The target was a DUF4871 domain-containing protein from unclassified Bacillaceae.

Target sequence: MNIKWTSISLLFILAVSLLYGCSGEESWKPSETFTHDHLTLYGVEGTFGMVKVNGEADEPAFPVGQGRQYDLFFLGDSKEFGGATYTMMATHQGTEEAVQLYEGEIANNRSGAKLFLDEAGLWKISVTVDERPFASFIVEVDEK

Starting nanobody, numbered sequentially along the chain: EVQLVESGGGLVQAGGSLRLSCVASGIYTYLPFAAWYRQPPGNERDWVATIIGGITFYADSVKGRFTVSRDNAKNTLYLQMNSLEPEDTATYYCWDPDDRIWGQGTLVTVSS

Folding the sequences together gives this model.
């Protein structure tokens, strides 16, 4: 029995759970939100979540052309989050290039990011933790 | 549905080189966010490398020896493995975090 409970095991668990869902589609659609501690989060349930914490009351969760602050939640039971670095990248539908949205350190399984997305439509958000794939999900960026 | 198929594994002597391929099918987009993992016999799957938007990251054990690259026209991800060591013996998998899909794996055996 040579299996260790490591960050690789966390990635393996995520891969197994993803096999029970729908595979990717030819066209994108926004990923489902989920509830965590009475908050509605954007992300991957059990893995990663984010929520906008500033801006105007009736605006979209991801407004185009506006810098906004988001609280980040690193979910799961891995101990590798403490002191780890995350990177958030985004790819607009129909483009090949990802842009870096933000990077930072994780403390207490939390962090924060200030994001600016300059084009409306569907964006795939890609998150790494210590350079390893962690989460990927689709959000819709809207004009006010 | 997206499928990933690895190929290019085989038997190679220590110090040799191999290039692995991972072909994505059933989609029209390339793999902008992808990774290589490997599973040595009797061990857990270990991270090898990540590519995201043209940026690459490597595990310390392979830095300077392995290179990830991509051919978008062929929807193919490559892993060039140079200066192979017996400890590189493993089944190599590509991972698509966007679609949450693993390939079936390709076996690399490095003999001393």
């Amino acid at each position: 029995m040579n299996i260790k409970w490591t960050s690789i095991s966390l990635l393996f668990i995520l891969a197994v759970s993803l096999l029970y869902g729908c595979s990717g589609e030819e066209s994108w659609k926004p990923s489902e939100t989920f509830t965590h501690d009475h908050l509605t989060l954007y992300g991957v349930e059990g893995t990663f979540g984010m929520v906008k914490v500033n801006g105007e009351a009736d605006e979209p969760a991801f407004p185009v052309g506006q810098g906004r602050q988001y609280d980040l939640f690193f979910l799961g039971d891995s101990k590798e989050f403490g002191g780890a670095t995350y990177t958030m990248m985004a790819t607009h539908q129909g483009t090949e290039e990802a842009v870096q949205l933000y990077e930072g350190e994780i403390a207490n399984n939390r962090s924060g990011a200030k994001l600016f997305l300059d084009e409306a439509g569907l964006w795939k958000i890609s998150v790494t933790v210590d350079e390893r794939p962690f989460a990927s999900f689709i959000v819709e960026v809207d004009e006010k | 549905e997206v499928q990933l198929v690895e190929s290019g594994g085989g038997l190679v002597q220590a110090g040799g080189s191999l290039r692995l391929s991972c072909v994505a099918s059933g989609i029209y987009t390339y793999l902008p966010f992808a990774a290589w993992y490997r599973q040595p016999p009797g061990n857990e799957r270990d991270w090898v490398a990540t590519i995201i938007g043209g940026i690459t990251f490597y595990a310390d054990s392979v830095k300077g020896r392995f290179t990830v690259s991509r051919d978008n026209a062929k929807n193919t991800l490559y892993l060039q493995m140079n200066s192979l060591e017996p400890e590189d013996t493993a089944t190599y998998y590509c991972w698509d975090p966007d679609d949450r899909i693993w390939g079936q794996g390709t076996l690399v055996t490095v003999s001393s």

All structures and binding outcomes here were computed, and none was measured.

The F33Q variant was predicted to bind far worse than the starting design. The binder's F33, in CDR1, had packed against S126, T128, P133 and S136 on the target's strands. Glutamine gave no reliable pose, suggesting that a flexible, polar side chain could not replace the broad ring covering this patch.

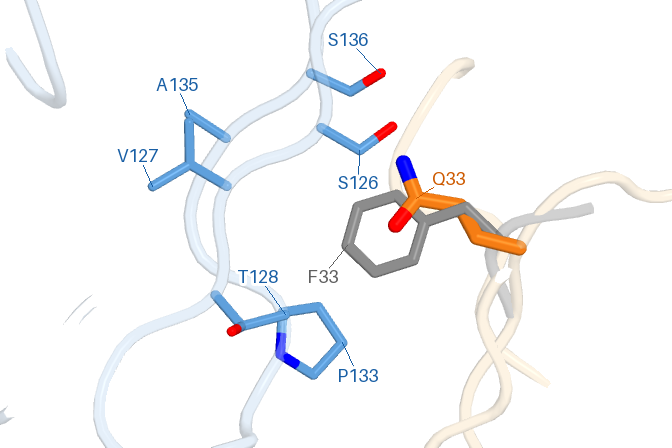
F33Q overlaid on the parent's pose near target S126, T128, P133 and S136, with the old side chain gray, the new one orange and target residues blue. Throughout, dashed lines are the polar contacts of just the one model drawn; the discussion ignores those that don't recur across predictions.

F33Y/G53L was predicted to be highly unfavorable for binding. It added a hydroxyl to the binder's ring and a bulky side chain in CDR2, where G53 had only grazed target E97 and A98. Either could have crowded the interface, but the pose was too uncertain to tell.

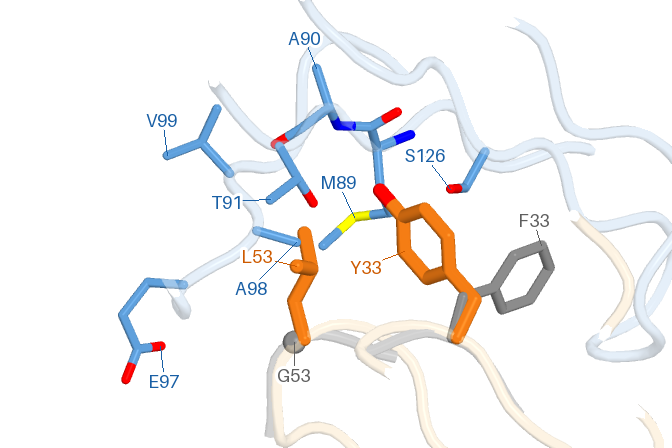
F33Y/G53L overlaid on the parent's pose near target M89, E97, A98 and S126.

Y30V/F57A rendered the binder less potent in the prediction. Its CDR1 residue Y30 had packed against target E96 and hydrogen-bonded to that residue's backbone, whereas valine hardly reached it. In CDR2, A57 still packed against target E131, as F57 had. Losing either ring might have cost useful surface.

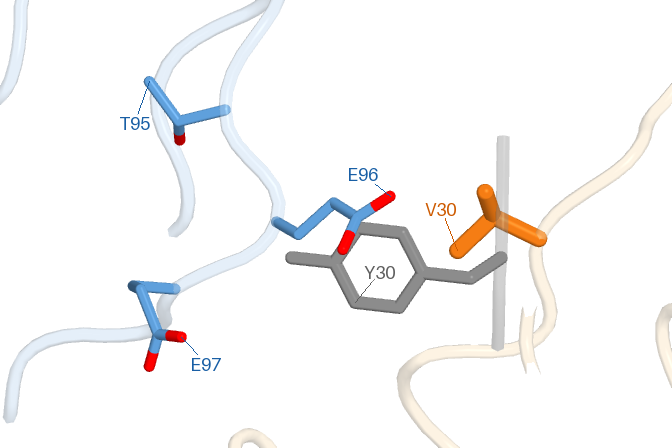
Y30V beside target T95, E96 and E97.

The Y30N/F57Y variant was expected to bind better, and it became the parent. Like valine, the binder's N30 only brushed target E96, so the old hydrogen bond was evidently dispensable here. Y57 kept the packing against target E131. A ring with a polar tip may suit that acidic loop, though neither mutation was tested alone.

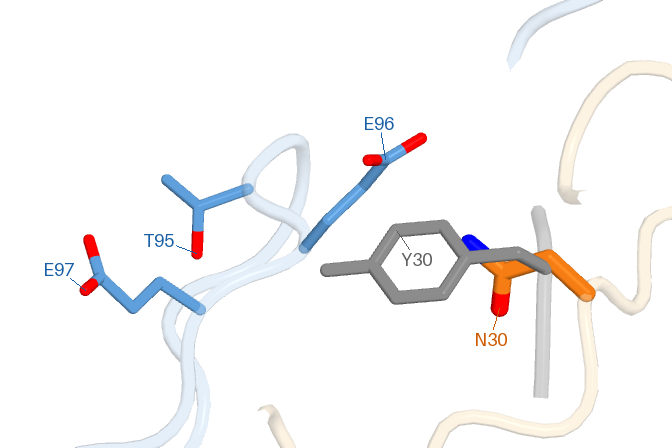
Y30N beside target T95, E96 and E97.

G54N/P97L was computed to be very unfavorable, and its pose could not be trusted. The binder's G54, in CDR2, had made no lasting contact, while P97, in CDR3, had packed against target P133. Glycine permits unusual backbone angles and proline restricts them, so either replacement could have reshaped a loop.

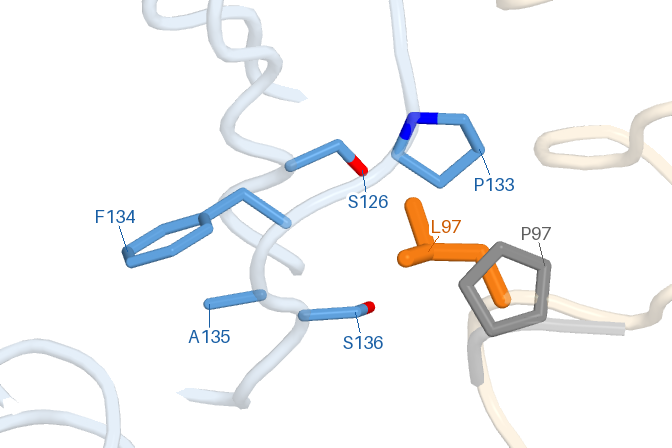
P97L overlaid on the parent's pose near target S126, P133 and S136.

Y28G/I52L made the binder more potent in the model, and both mutations were carried forward. Glycine gave up the packing of the binder's Y28, in CDR1, against target E26. In CDR2, L52 packed against target M89 and S126, just as isoleucine had. Leucine may have fitted the methionine better, or glycine may have relaxed CDR1, but the contacts did not explain the gain.

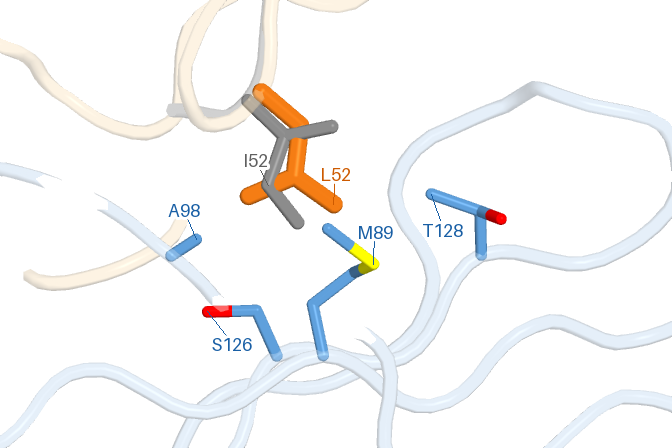
I52L beside target M89, A98, S126 and T128.

The N30H/R100F variant was predicted to bind worse than the parent. The binder's H30 skimmed target E96, as N30 had, and F100, in CDR3, lost arginine's faint contact with target V44. Such small changes explained little, although removing a positive charge may have been costly against an acidic target.

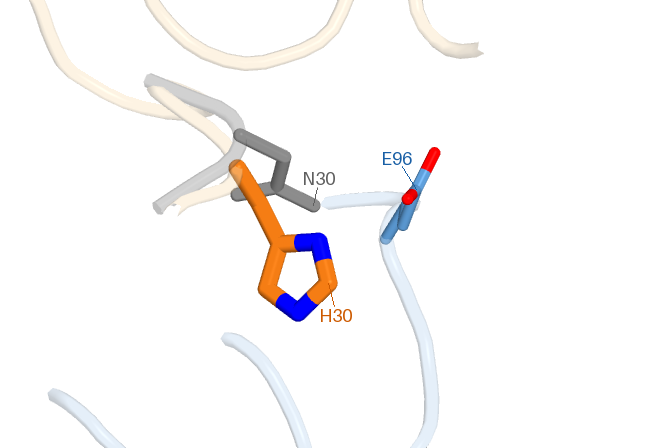
N30H beside target E96.

G28A/F33L was unfavorable for predicted binding. Neither glycine nor alanine at binder position 28 held a steady contact. L33 still packed against target S126 and P133 but lost T128 and S136. New packing appeared elsewhere, with binder P32 against target T91 and K124 and binder L52 against target T87, yet it apparently did not compensate. Leucine may have covered too little of the patch, though alanine could also have contributed.

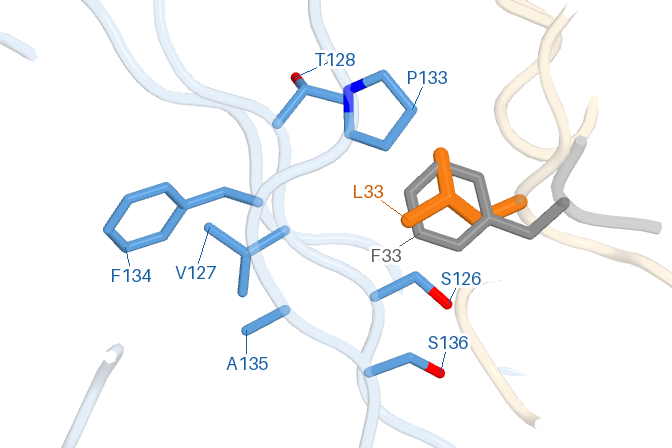
F33L beside target S126, T128, P133 and S136.

F33W/L52V rendered the binder far less potent, according to the prediction. Its W33 kept target S126, P133 and S136 and reached V127 and A135, but lost T128. The shorter V52 held target M89 and let go of S126. Reaching more residues with a larger ring did not ensure a better fit, although the two mutations' effects could not be separated.

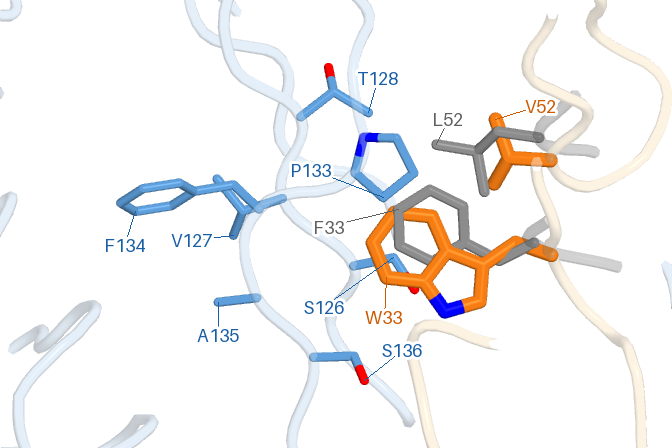
F33W/L52V, with target S126, V127, T128, P133, A135 and S136 drawn.

The F33Y variant was expected to bind far worse. With no second mutation, one added hydroxyl was enough to turn the ring's packing on the target's strands into an uncertain pose. The earlier F33Y/G53L result therefore needed no help from G53L to explain it.

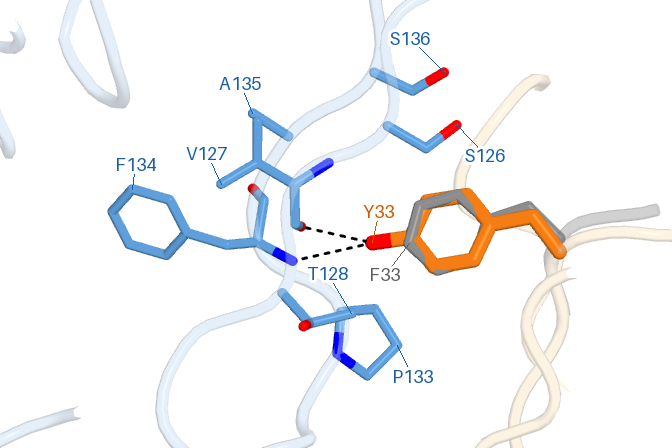
F33Y beside target S126, T128, P133 and S136.

P97L alone was predicted to be strongly unfavorable. The binder's proline had rested against target P133, and leucine yielded no dependable pose. Proline probably supplied both a compact contact and a stiff CDR3 backbone. This mutation could account for the G54N/P97L result, leaving the effect of G54N unknown.

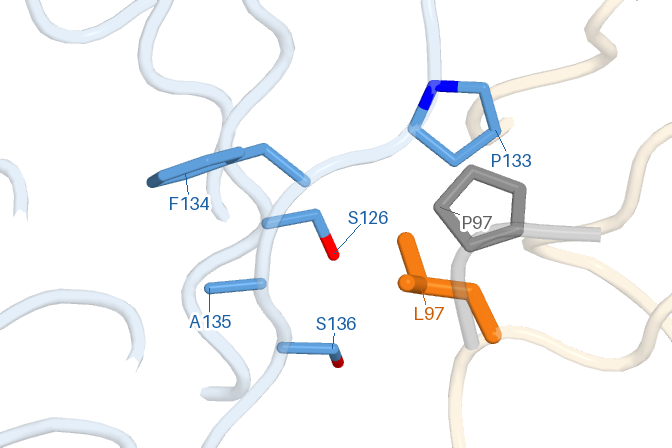
P97L beside target S126, P133, A135 and S136.

D99H raised the binder's predicted potency and was kept in the new parent. In CDR3, D99 had made no steady contact, whereas H99 hydrogen-bonded to target E26. The gain plausibly came from replacing a negative charge near the target's acidic loop with a hydrogen-bond donor.

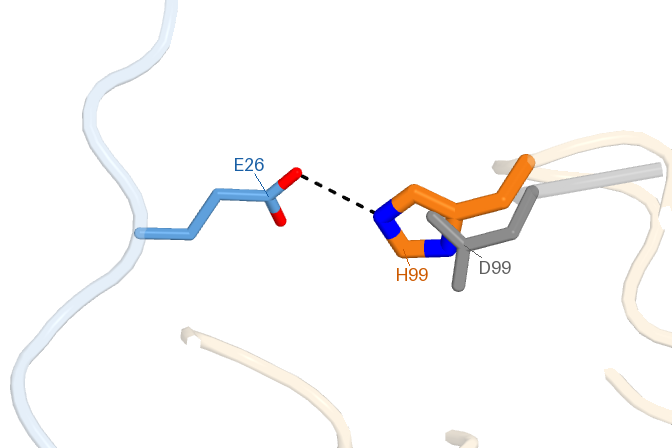
D99H beside target E26.

The F33Y variant of this parent was predicted to bind far worse. This time the binder's tyrosine retained all of phenylalanine's packing partners and added a hydrogen bond to the backbone of target V127. The contacts alone did not explain the loss. Perhaps burying the hydroxyl cost more, in lost water or strain, than the bond repaid.

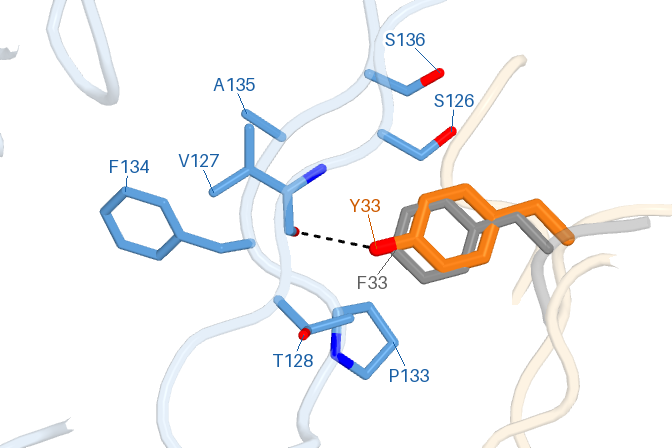
F33Y beside target S126, V127, T128, P133 and S136.

I27Y/G28F was roughly neutral for modelled binding, and the parent was retained. In CDR1, the binder's I27 had packed against target E25 and E26, while Y27 only brushed S23 and G24. F28 packed against target E26, which glycine had merely grazed along with G24. The gained and lost packing may have cancelled out.

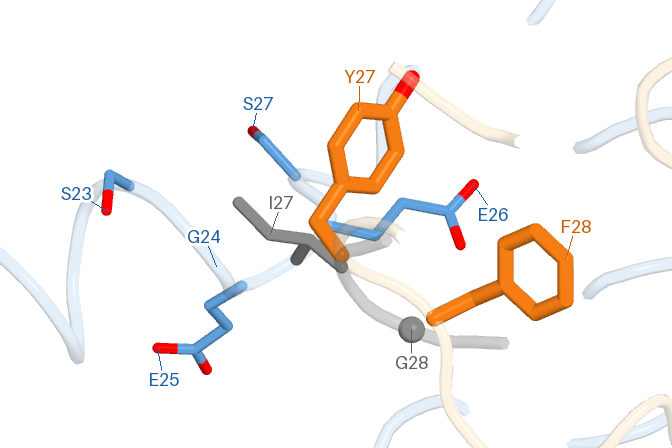
I27Y/G28F beside target S23, G24, E25 and E26.

T50I/Y58F left the binder far less potent in the prediction, with no credible pose. In CDR2, T50 had hydrogen-bonded to the backbone of target E131 and packed against P133, while Y58 had only a marginal contact with E131. Both mutations removed a hydroxyl. Threonine's was the likelier loss, given its hydrogen bond, but it was not isolated.

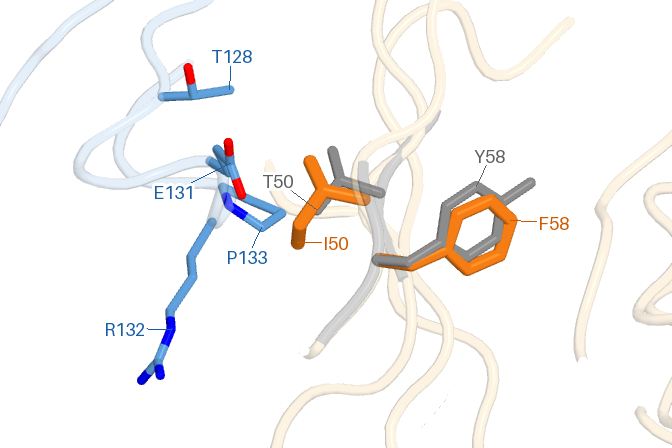
T50I/Y58F overlaid on the parent's pose near target T128, E131, R132 and P133.

The best design carried Y28G/Y30N/I52L/F57Y/D99H. It had a confidently modelled interface and was predicted to bind far better than the starting design.

Final sequence: EVQLVESGGGLVQAGGSLRLSCVASGIGTNLPFAAWYRQPPGNERDWVATILGGITYYADSVKGRFTVSRDNAKNTLYLQMNSLEPEDTATYYCWDPDHRIWGQGTLVTVSS

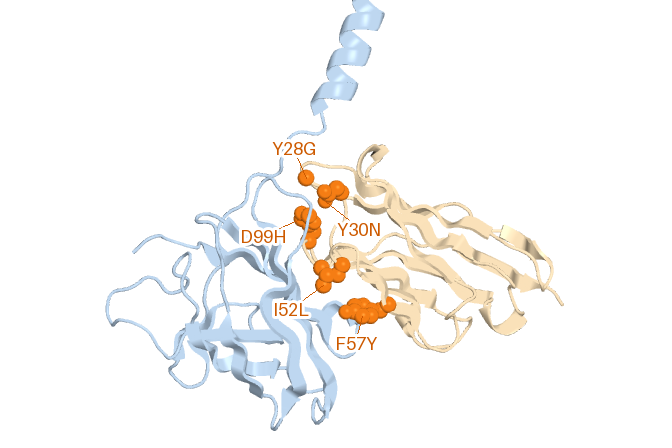
The final complex, with the target pale blue, the binder pale orange and side chains that differ from the start as orange spheres.

The predictions favored a binder that closely surrounded target P133, using F33, A35, T50, W95 and P97. Position 33 did best with a plain phenyl ring spanning target S126, T128, P133 and S136. Glutamine and tyrosine were each very costly there, and pairs containing leucine or tryptophan also lost ground. Position 97 favored proline over leucine, and the small hydrogen-bonding threonine at 50 looked worth keeping.

Around that core, the favored design placed leucine at 52 against target M89 and S126, tyrosine at 57 against E131, and isoleucine at 27 against E25 and E26, though none was tested singly. Position 99 preferred histidine, a hydrogen-bond partner for target E26, to an acid, while positions 28 and 30 did not need their original rings. Other binder contacts were never varied: D98 formed a salt bridge with target K124 and a hydrogen bond with S136, and in the framework W47 packed against target E131 and R132 while N72 hydrogen-bonded to E96. Overall, the predictions favored refining the edges of the interface and avoiding changes in size or polarity around target P133, even when they offered an extra hydrogen bond.